# Mutating an antibody Fv against ferrous iron transport protein A

The target was ferrous iron transport protein A from Lachnospiraceae, and the binder was an antibody Fv.

Target sequence: MDMTIPLSKTKEGSKSTVIKLCSKGVMRRRFQDIGITEGTRIECIKKSPLGDPCAYLIGGTLIAIRNDDAKDIIVKIGR

Starting Fv: VH: DVKLVESGGGLVKLGGSLKLSCAASGFTFSSYYMSWVRQTPEKRLELVAVINKDGSKTYYPDTVKGRFTISRDNAQNTLYLQMSSLKSEDTALYYCARGQKSSHLVAEYWGQGTTLTVSS VL: DVVMTQTPLSLPVSLGDQASISCRSSQSLFEILIGNDLHWYLQKPGQSPKLLIYKVSNRASGVPDRFSGSGSGTDFTLKISRVEAEDLGVYFCSQTSFLPPTFGGGTKLEIK

Backbone model:
Amino acid sequence: MDMTIPLSKTKEGSKSTVIKLCSKGVMRRRFQDIGITEGTRIECIKKSPLGDPCAYLIGGTLIAIRNDDAKDIIVKIGR
Amino acid sequence: DVKLVESGGGLVKLGGSLKLSCAASGFTFSSYYMSWVRQTPEKRLELVAVINKDGSKTYYPDTVKGRFTISRDNAQNTLYLQMSSLKSEDTALYYCARGQKSSHLVAEYWGQGTTLTVSS
Amino acid sequence: DVVMTQTPLSLPVSLGDQASISCRSSQSLFEILIGNDLHWYLQKPGQSPKLLIYKVSNRASGVPDRFSGSGSGTDFTLKISRVEAEDLGVYFCSQTSFLPPTFGGGTKLEIK
Repeated sequence: MDMTIPLSKTKEGSKSTVIKLCSKGVMRRRFQDIGITEGTRIECIKKSPLGDPCAYLIGGTLIAIRNDDAKDIIVKIGR
Repeated sequence: DVKLVESGGGLVKLGGSLKLSCAASGFTFSSYYMSWVRQTPEKRLELVAVINKDGSKTYYPDTVKGRFTISRDNAQNTLYLQMSSLKSEDTALYYCARGQKSSHLVAEYWGQGTTLTVSS
Repeated sequence: DVVMTQTPLSLPVSLGDQASISCRSSQSLFEILIGNDLHWYLQKPGQSPKLLIYKVSNRASGVPDRFSGSGSGTDFTLKISRVEAEDLGVYFCSQTSFLPPTFGGGTKLEIK
């Protein structure tokens, strides 16, 4: 069953698809520039020992995102 | 105003134990990561422990891992550091520090420190 | 662990001089989206350290604009455009890009 949650709430190993990019301003542009848009697949690879930031696989590139920023990327959990 | 007040330092024998406290006020304590940072007699600064907002995640460098435990009581606005198996190299001034809201490991506010001296 | 190396260890100045302090890391601190997690603290005599600059170039609250930070990757610089008596003390750089967070050994800014 598909669930929509903030990317920051996904678990290590989960694969998700971007449903909505809620980021604004400069951070929205930065996300779009690295390829985060509706339909983008993102895998949560590793959470820091303190739970923030987390490493995600996006377009074949491993990218660290702070939870405060990742919360604005709404994803659907699933394939 | 943000205020952090450490207490509980003192003179302890090699191998002994001591618990430090940090009373926090002037901010929503449960909204911030907290850290202990120590300053050695040589004036070097070292992170000792970090704890997240609800206390569910902690981090320790290898130099203290297994001997020190950071904890927090969000109802009492208090941060703790339980130290055991103390070594001479643990002698230092111990600071309580509050992280920045988004950059959790950046020590935005520091207390005045409490001194631990480990004697042989 | 990431080693942070500061130069000089001691920086004697006259009031009103420009001062420049270098901090080098043993590996690059740059991370896409996050940037460089390189910070500066000032510890005045008899006081606790205080945050001066975070993430290379952002001044902490209440820090005057005569303080500026720059750099990227492994090389970082703190500049003070006109040194005042209240600026004297020990400056520490710090990185939080890697665990454990680590500090430089300090640079003492003192009067000639």

HC and LC denote the binder's heavy and light chains, each numbered sequentially. All structures, and all gains, losses and neutral effects described here, were computed rather than measured.

In the starting model, the target's P49–P53 loop met mainly the heavy chain, with HC Y33, V50, K57, Y59 and L105 gathered around target L50. LC L33, in CDR-L1, lay against a largely hydrophobic patch formed by target helix residues R30, F31 and I34 and strand residues I63 and I65. Nearby, target R66 formed a salt bridge with LC D37. Each design was made from, and compared with, the best sequence so far, called the template.

## Design 1: HC K57W, S102W and H104Y

This combination was predicted to impair binding severely. In the template, HC K57 (CDR-H2) touched target L50, while in CDR-H3, S102 grazed target R66 and D68 and H104 hydrogen-bonded to target D52. The variant could not be placed reliably on the target. Three larger aromatic side chains may have crowded the interface, but their effects could not be separated.

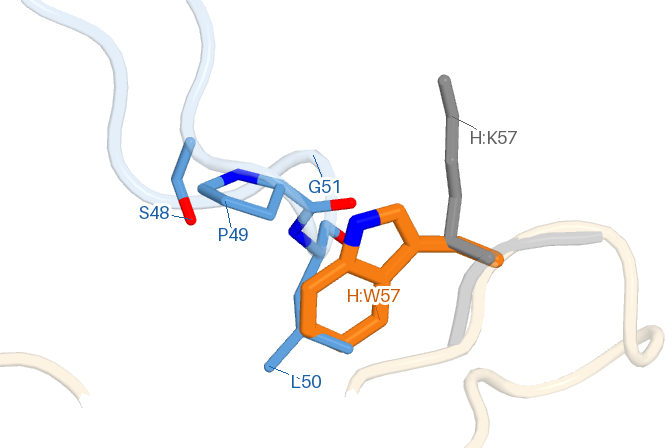
HC K57W is overlaid on the template's pose beside target S48, P49, L50 and G51, with the old side chain gray, the new one orange and target residues blue. In every panel, a dashed line is a polar contact in that particular model; a bond that most other predictions lack is treated as absent in the text.

## Design 2: HC S103D

HC S103D was predicted to be neutral and was not kept. The CDR-H3 serine had only brushed target R66, whereas aspartate formed a salt bridge with it. The cost of stripping water from the carboxylate may have offset the new attraction.

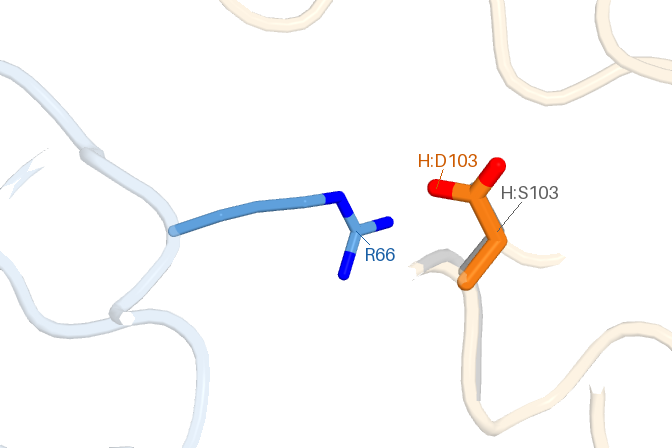
HC S103D is shown with target R66.

## Design 3: HC L105F

HC L105F made a poorer predicted binder. Both side chains at this CDR-H3 position rested against target L50. Elsewhere, HC Y59 gained contact with target P49, and LC E31 lost contact with target A64. The rigid ring may have fitted less well than leucine, although the contacts gave no clear explanation.

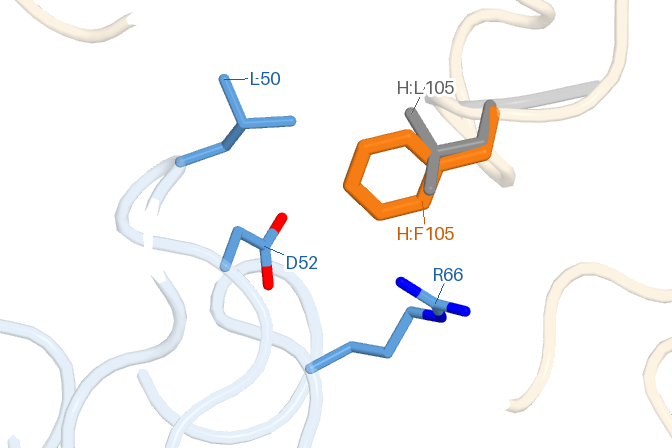
HC L105F is shown with target L50, D52 and R66.

## Design 4: HC H104Y, HC E108D and LC E31D

These mutations were predicted to be strongly deleterious. HC H104 had hydrogen-bonded to target D52, LC E31 (CDR-L1) had touched target A64, and HC E108 (CDR-H3) had made no stable contact. The variant yielded no dependable binding orientation. H104Y, shared with design 1, was a plausible cause, since tyrosine cannot reproduce histidine's hydrogen-bond geometry, but it was never tested alone.

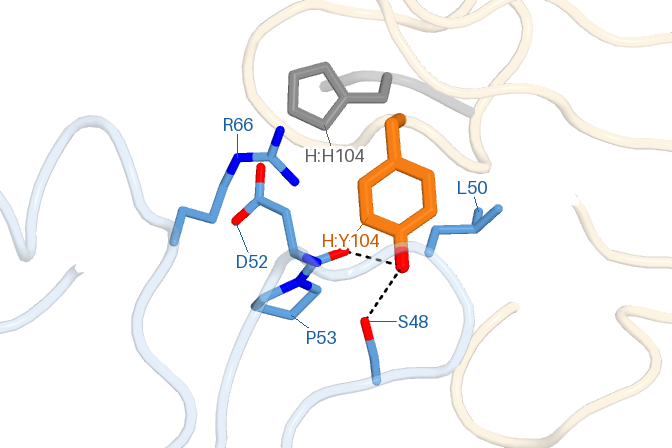
HC H104Y is shown with target S48, L50, D52, P53 and R66.

## Design 5: HC E108D and LC F98H

This pair left predicted binding essentially unchanged and was not adopted. Neither HC 108 nor LC 98 (CDR-L3) made lasting contact with the target, before or after mutation. The result suggested that E108D was not the main problem in design 4.

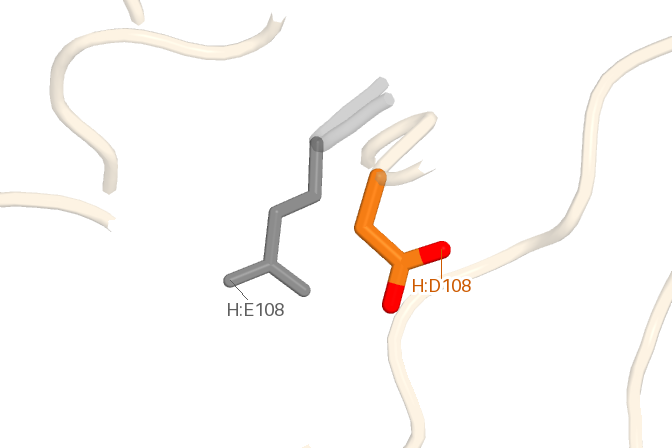
HC E108D is shown with no target residue near enough to be drawn.

## Design 6: HC Y59F and LC I32W

The double mutant was a much poorer predicted binder. HC 59 (CDR-H2) still touched target L50 without its hydroxyl. At LC 32 (CDR-L1), however, isoleucine had rested on target I63, whereas tryptophan met target I34. LC L33 lost its own contact with that residue, and LC E31 lost target A64. The bulky indole probably disturbed the loop's fit, though Y59F may also have contributed.

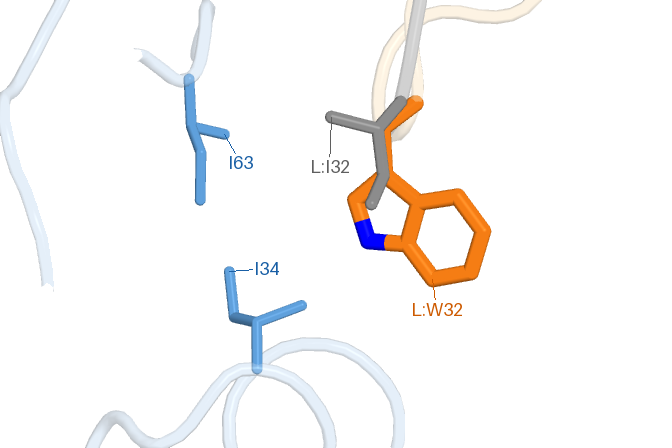
LC I32W is shown with target I34 and I63.

## Design 7: HC S102R and LC K55Q

Together, these mutations were predicted to improve binding, and the design became the template. Where serine had made only glancing contacts, HC R102 formed salt bridges with target D68 and D69, although it also approached the like-charged target R66. In CDR-L2, LC K55Q removed a positive charge near R66, leaving a neutral amide in light contact. Better charge complementarity probably outweighed the weakened contact between LC E31 and target A64, but neither mutation could be credited alone.

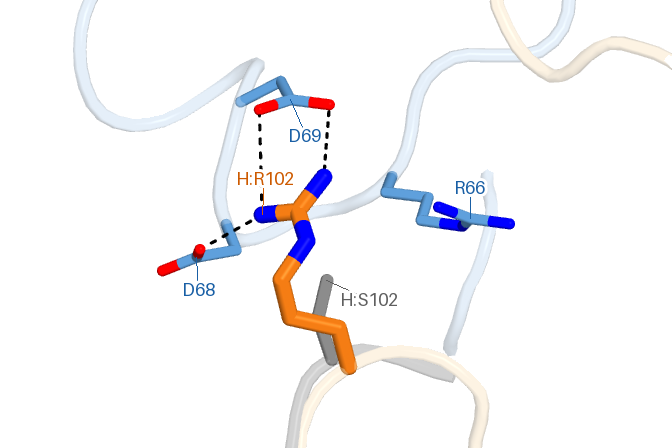
HC S102R is shown with target R66, D68 and D69.

## Design 8: HC V50S, HC I51N and LC E31Q

This set was predicted to be beneficial and was carried into the template. In CDR-H2, HC S50 kept valine's contact with target L50, and N51 grazed that leucine, which isoleucine had not steadily reached. LC 31 remained in marginal contact with target A64, while HC Y59 gained target P49. The smaller serine may have let the target loop settle differently, but these modest changes did not establish a cause.

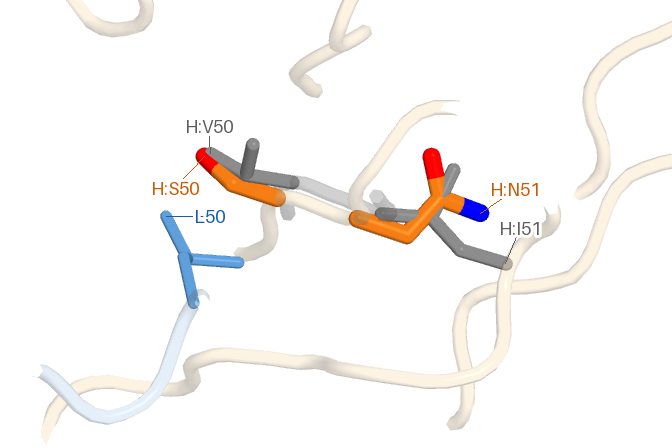
HC V50S and I51N are shown with target L50.

## Design 9: HC S103F

Predicted binding was about the same with HC S103F, so the template was retained. Serine, which by now hydrogen-bonded to target R66, gave way to a ring lying against the arginine. The backbone hydrogen bond from HC R102 to R66 was lost, as was contact between LC I34 and target P53. LC D37 regained its salt bridge with R66, which the template lacked. Gains and losses apparently balanced.

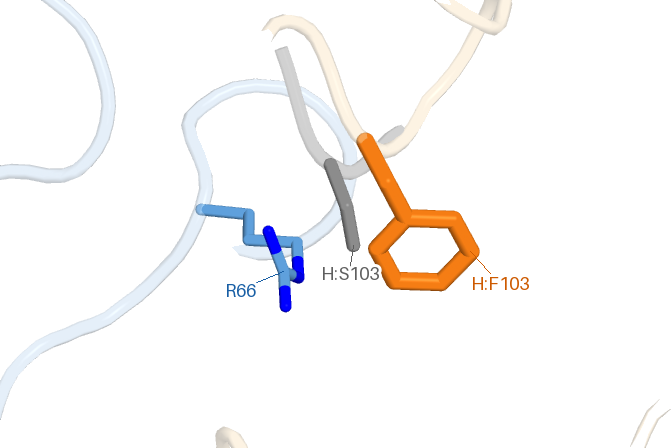
HC S103F is shown with target R66.

## Design 10: LC I34P

LC I34P was predicted to impair binding. This CDR-L1 isoleucine had spanned target P53, A64 and R66, but proline reached only A64. LC I32 also lost target I63, and HC S103 lost its hydrogen bond to R66. Proline's shorter reach and constrained backbone probably both worked against the fit.

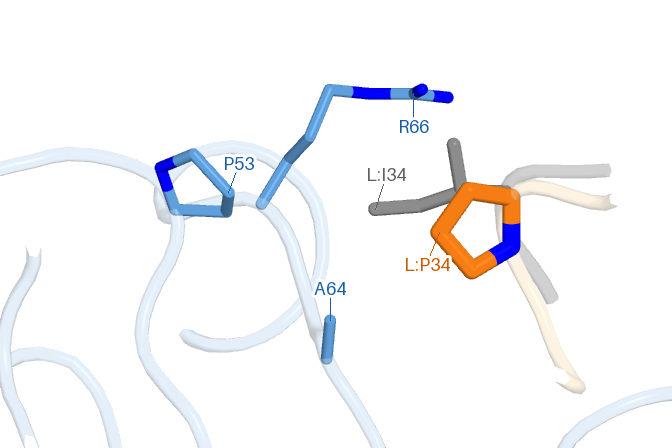
LC I34P is shown with target P53, A64 and R66.

## Design 11: LC L33I

LC L33I gave a better predicted binder, which replaced the template. Isoleucine kept contact with target R30, F31, I34 and I63 and added M27, while giving up I65 and a backbone hydrogen bond to R30. Elsewhere, HC K57 reached target G51, and the salt bridge between LC D37 and target R66 returned. Because the two side chains are hydrophobic isomers, the benefit probably came from shape.

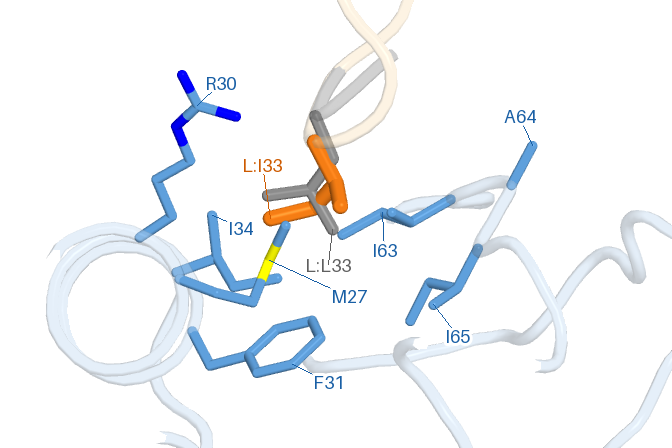
LC L33I is shown with target M27, R30, F31, I34, I63, A64 and I65.

## Design 12: HC R102V, HC H104L and LC L99M

This triple mutation was predicted to be deleterious. HC V102 only skimmed target R66, losing the backbone hydrogen bond to it and the salt bridges to target D68 and D69. HC L104 touched target D52 but could not hydrogen-bond through its side chain. In CDR-L3, LC M99 lost leucine's contact with target P49. Each mutation removed an interaction, so any could have contributed.

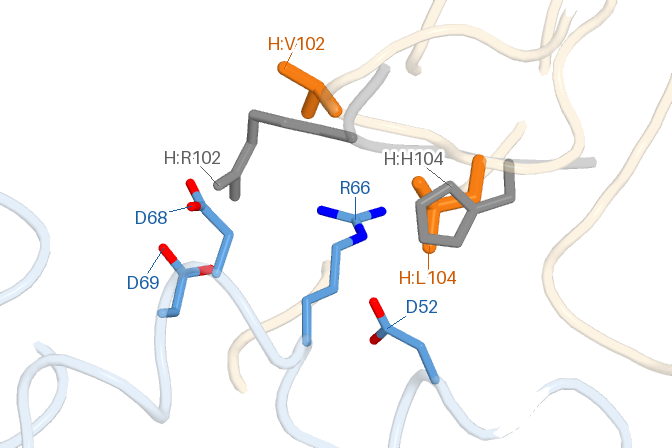
HC R102V and H104L are shown with target D52, R66, D68 and D69.

## Design 13: HC Y33F

HC Y33F was predicted to be neutral and was not retained. The CDR-H1 ring stayed against target L50 but lost the hydrogen bond to that residue's backbone. The hydroxyl therefore seemed to add little, perhaps because water could take its place.

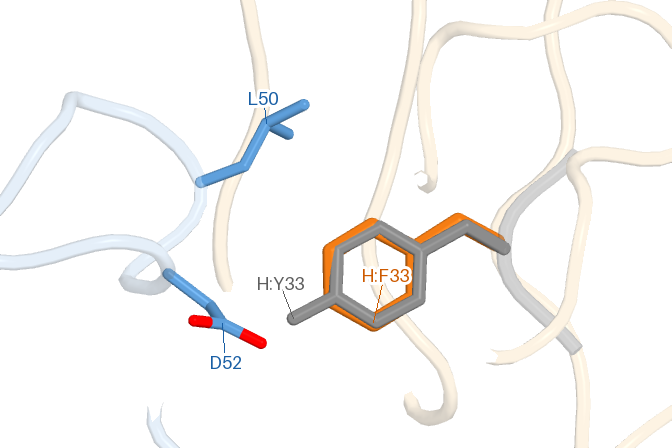
HC Y33F is shown with target L50 and D52.

## Design 14: HC N51V and S103W

Predicted binding was impaired by this pair. HC V51 grazed target L50, as asparagine had. HC W103 lay against target R66 in place of serine's hydrogen bond, and R66 also lost its bonds to the HC R102 backbone and LC D37. Since phenylalanine had been tolerated, tryptophan may have exceeded the available room, although an effect of N51V could not be excluded.

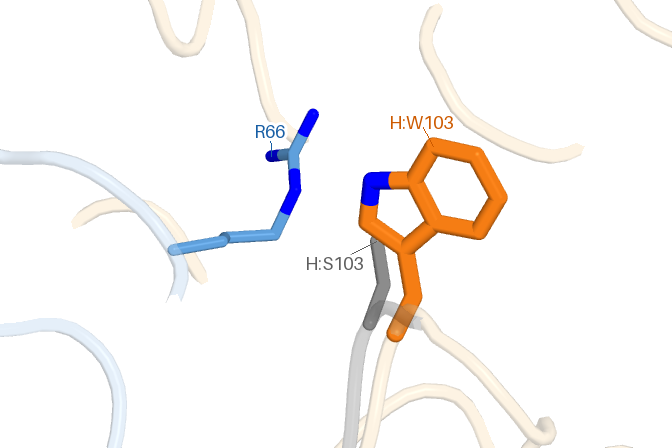
HC S103W is shown with target R66.

## Design 15: LC I33R

LC I33R was predicted to impair binding greatly. Arginine left the patch that isoleucine had covered and formed a salt bridge with target D69, and the Fv shifted on the target. HC R102 lost its own bridge to D69, and HC K57 lost target G51. New contacts from HC H104, LC Q31 and LC I32 to target L50, A64 and R30, respectively, did not compensate. A positive charge probably suited neither the hydrophobic patch nor the adjacent target R30.

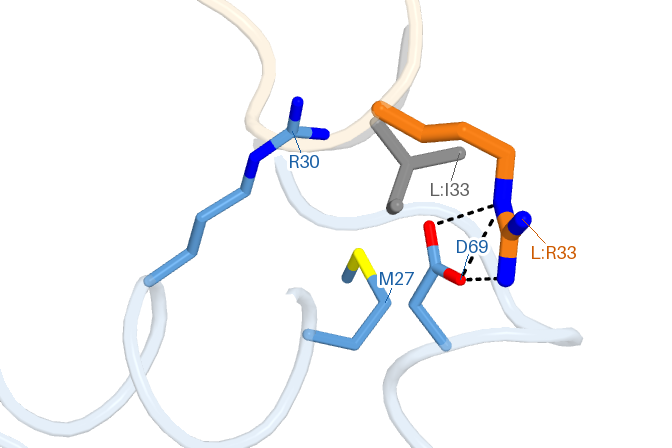
LC I33R is shown with target M27, R30 and D69, with the template overlaid on the variant's pose.

## The resulting Fv and its site

Design 11 was the best overall, a far better predicted binder than the starting Fv, with a confidently modelled interface. It carried HC V50S, I51N and S102R and LC E31Q, L33I and K55Q.

Final Fv: VH: DVKLVESGGGLVKLGGSLKLSCAASGFTFSSYYMSWVRQTPEKRLELVASNNKDGSKTYYPDTVKGRFTISRDNAQNTLYLQMSSLKSEDTALYYCARGQKRSHLVAEYWGQGTTLTVSS VL: DVVMTQTPLSLPVSLGDQASISCRSSQSLFQIIIGNDLHWYLQKPGQSPKLLIYQVSNRASGVPDRFSGSGSGTDFTLKISRVEAEDLGVYFCSQTSFLPPTFGGGTKLEIK

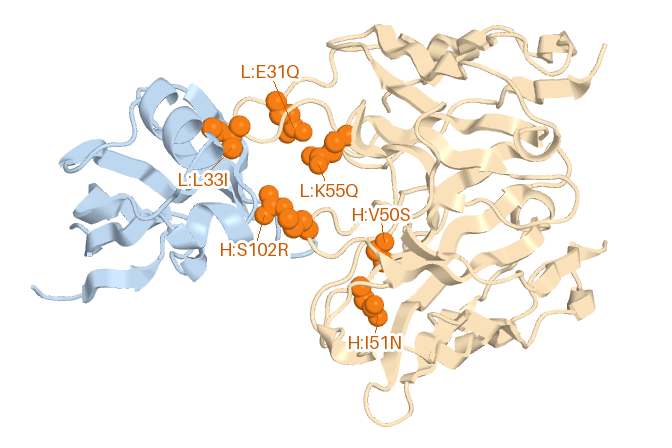
The whole complex is shown with the target pale blue, the binder pale orange and side chains that differ from the start as orange spheres.

The predictions favored branched aliphatic side chains at LC 32–34, especially isoleucine at LC 33 against target M27, R30, F31, I34 and I63. Arginine at LC 33 and proline at LC 34 fared poorly, as did the design with tryptophan at LC 32. Around target L50, the models favored leucine over phenylalanine at HC 105 and accepted either tyrosine or phenylalanine at HC 33. Every design that replaced HC H104, the partner of target D52, was a poorer predicted binder, though each carried other mutations.

At the charged edge, the predictions favored HC R102 facing target D68 and D69, together with neutral LC Q55 and acidic LC D37 beside target R66. HC 103 tolerated serine, aspartate or phenylalanine. Overall, the models favored close hydrophobic fit and matched charges, while added aromatic bulk never brought a predicted gain.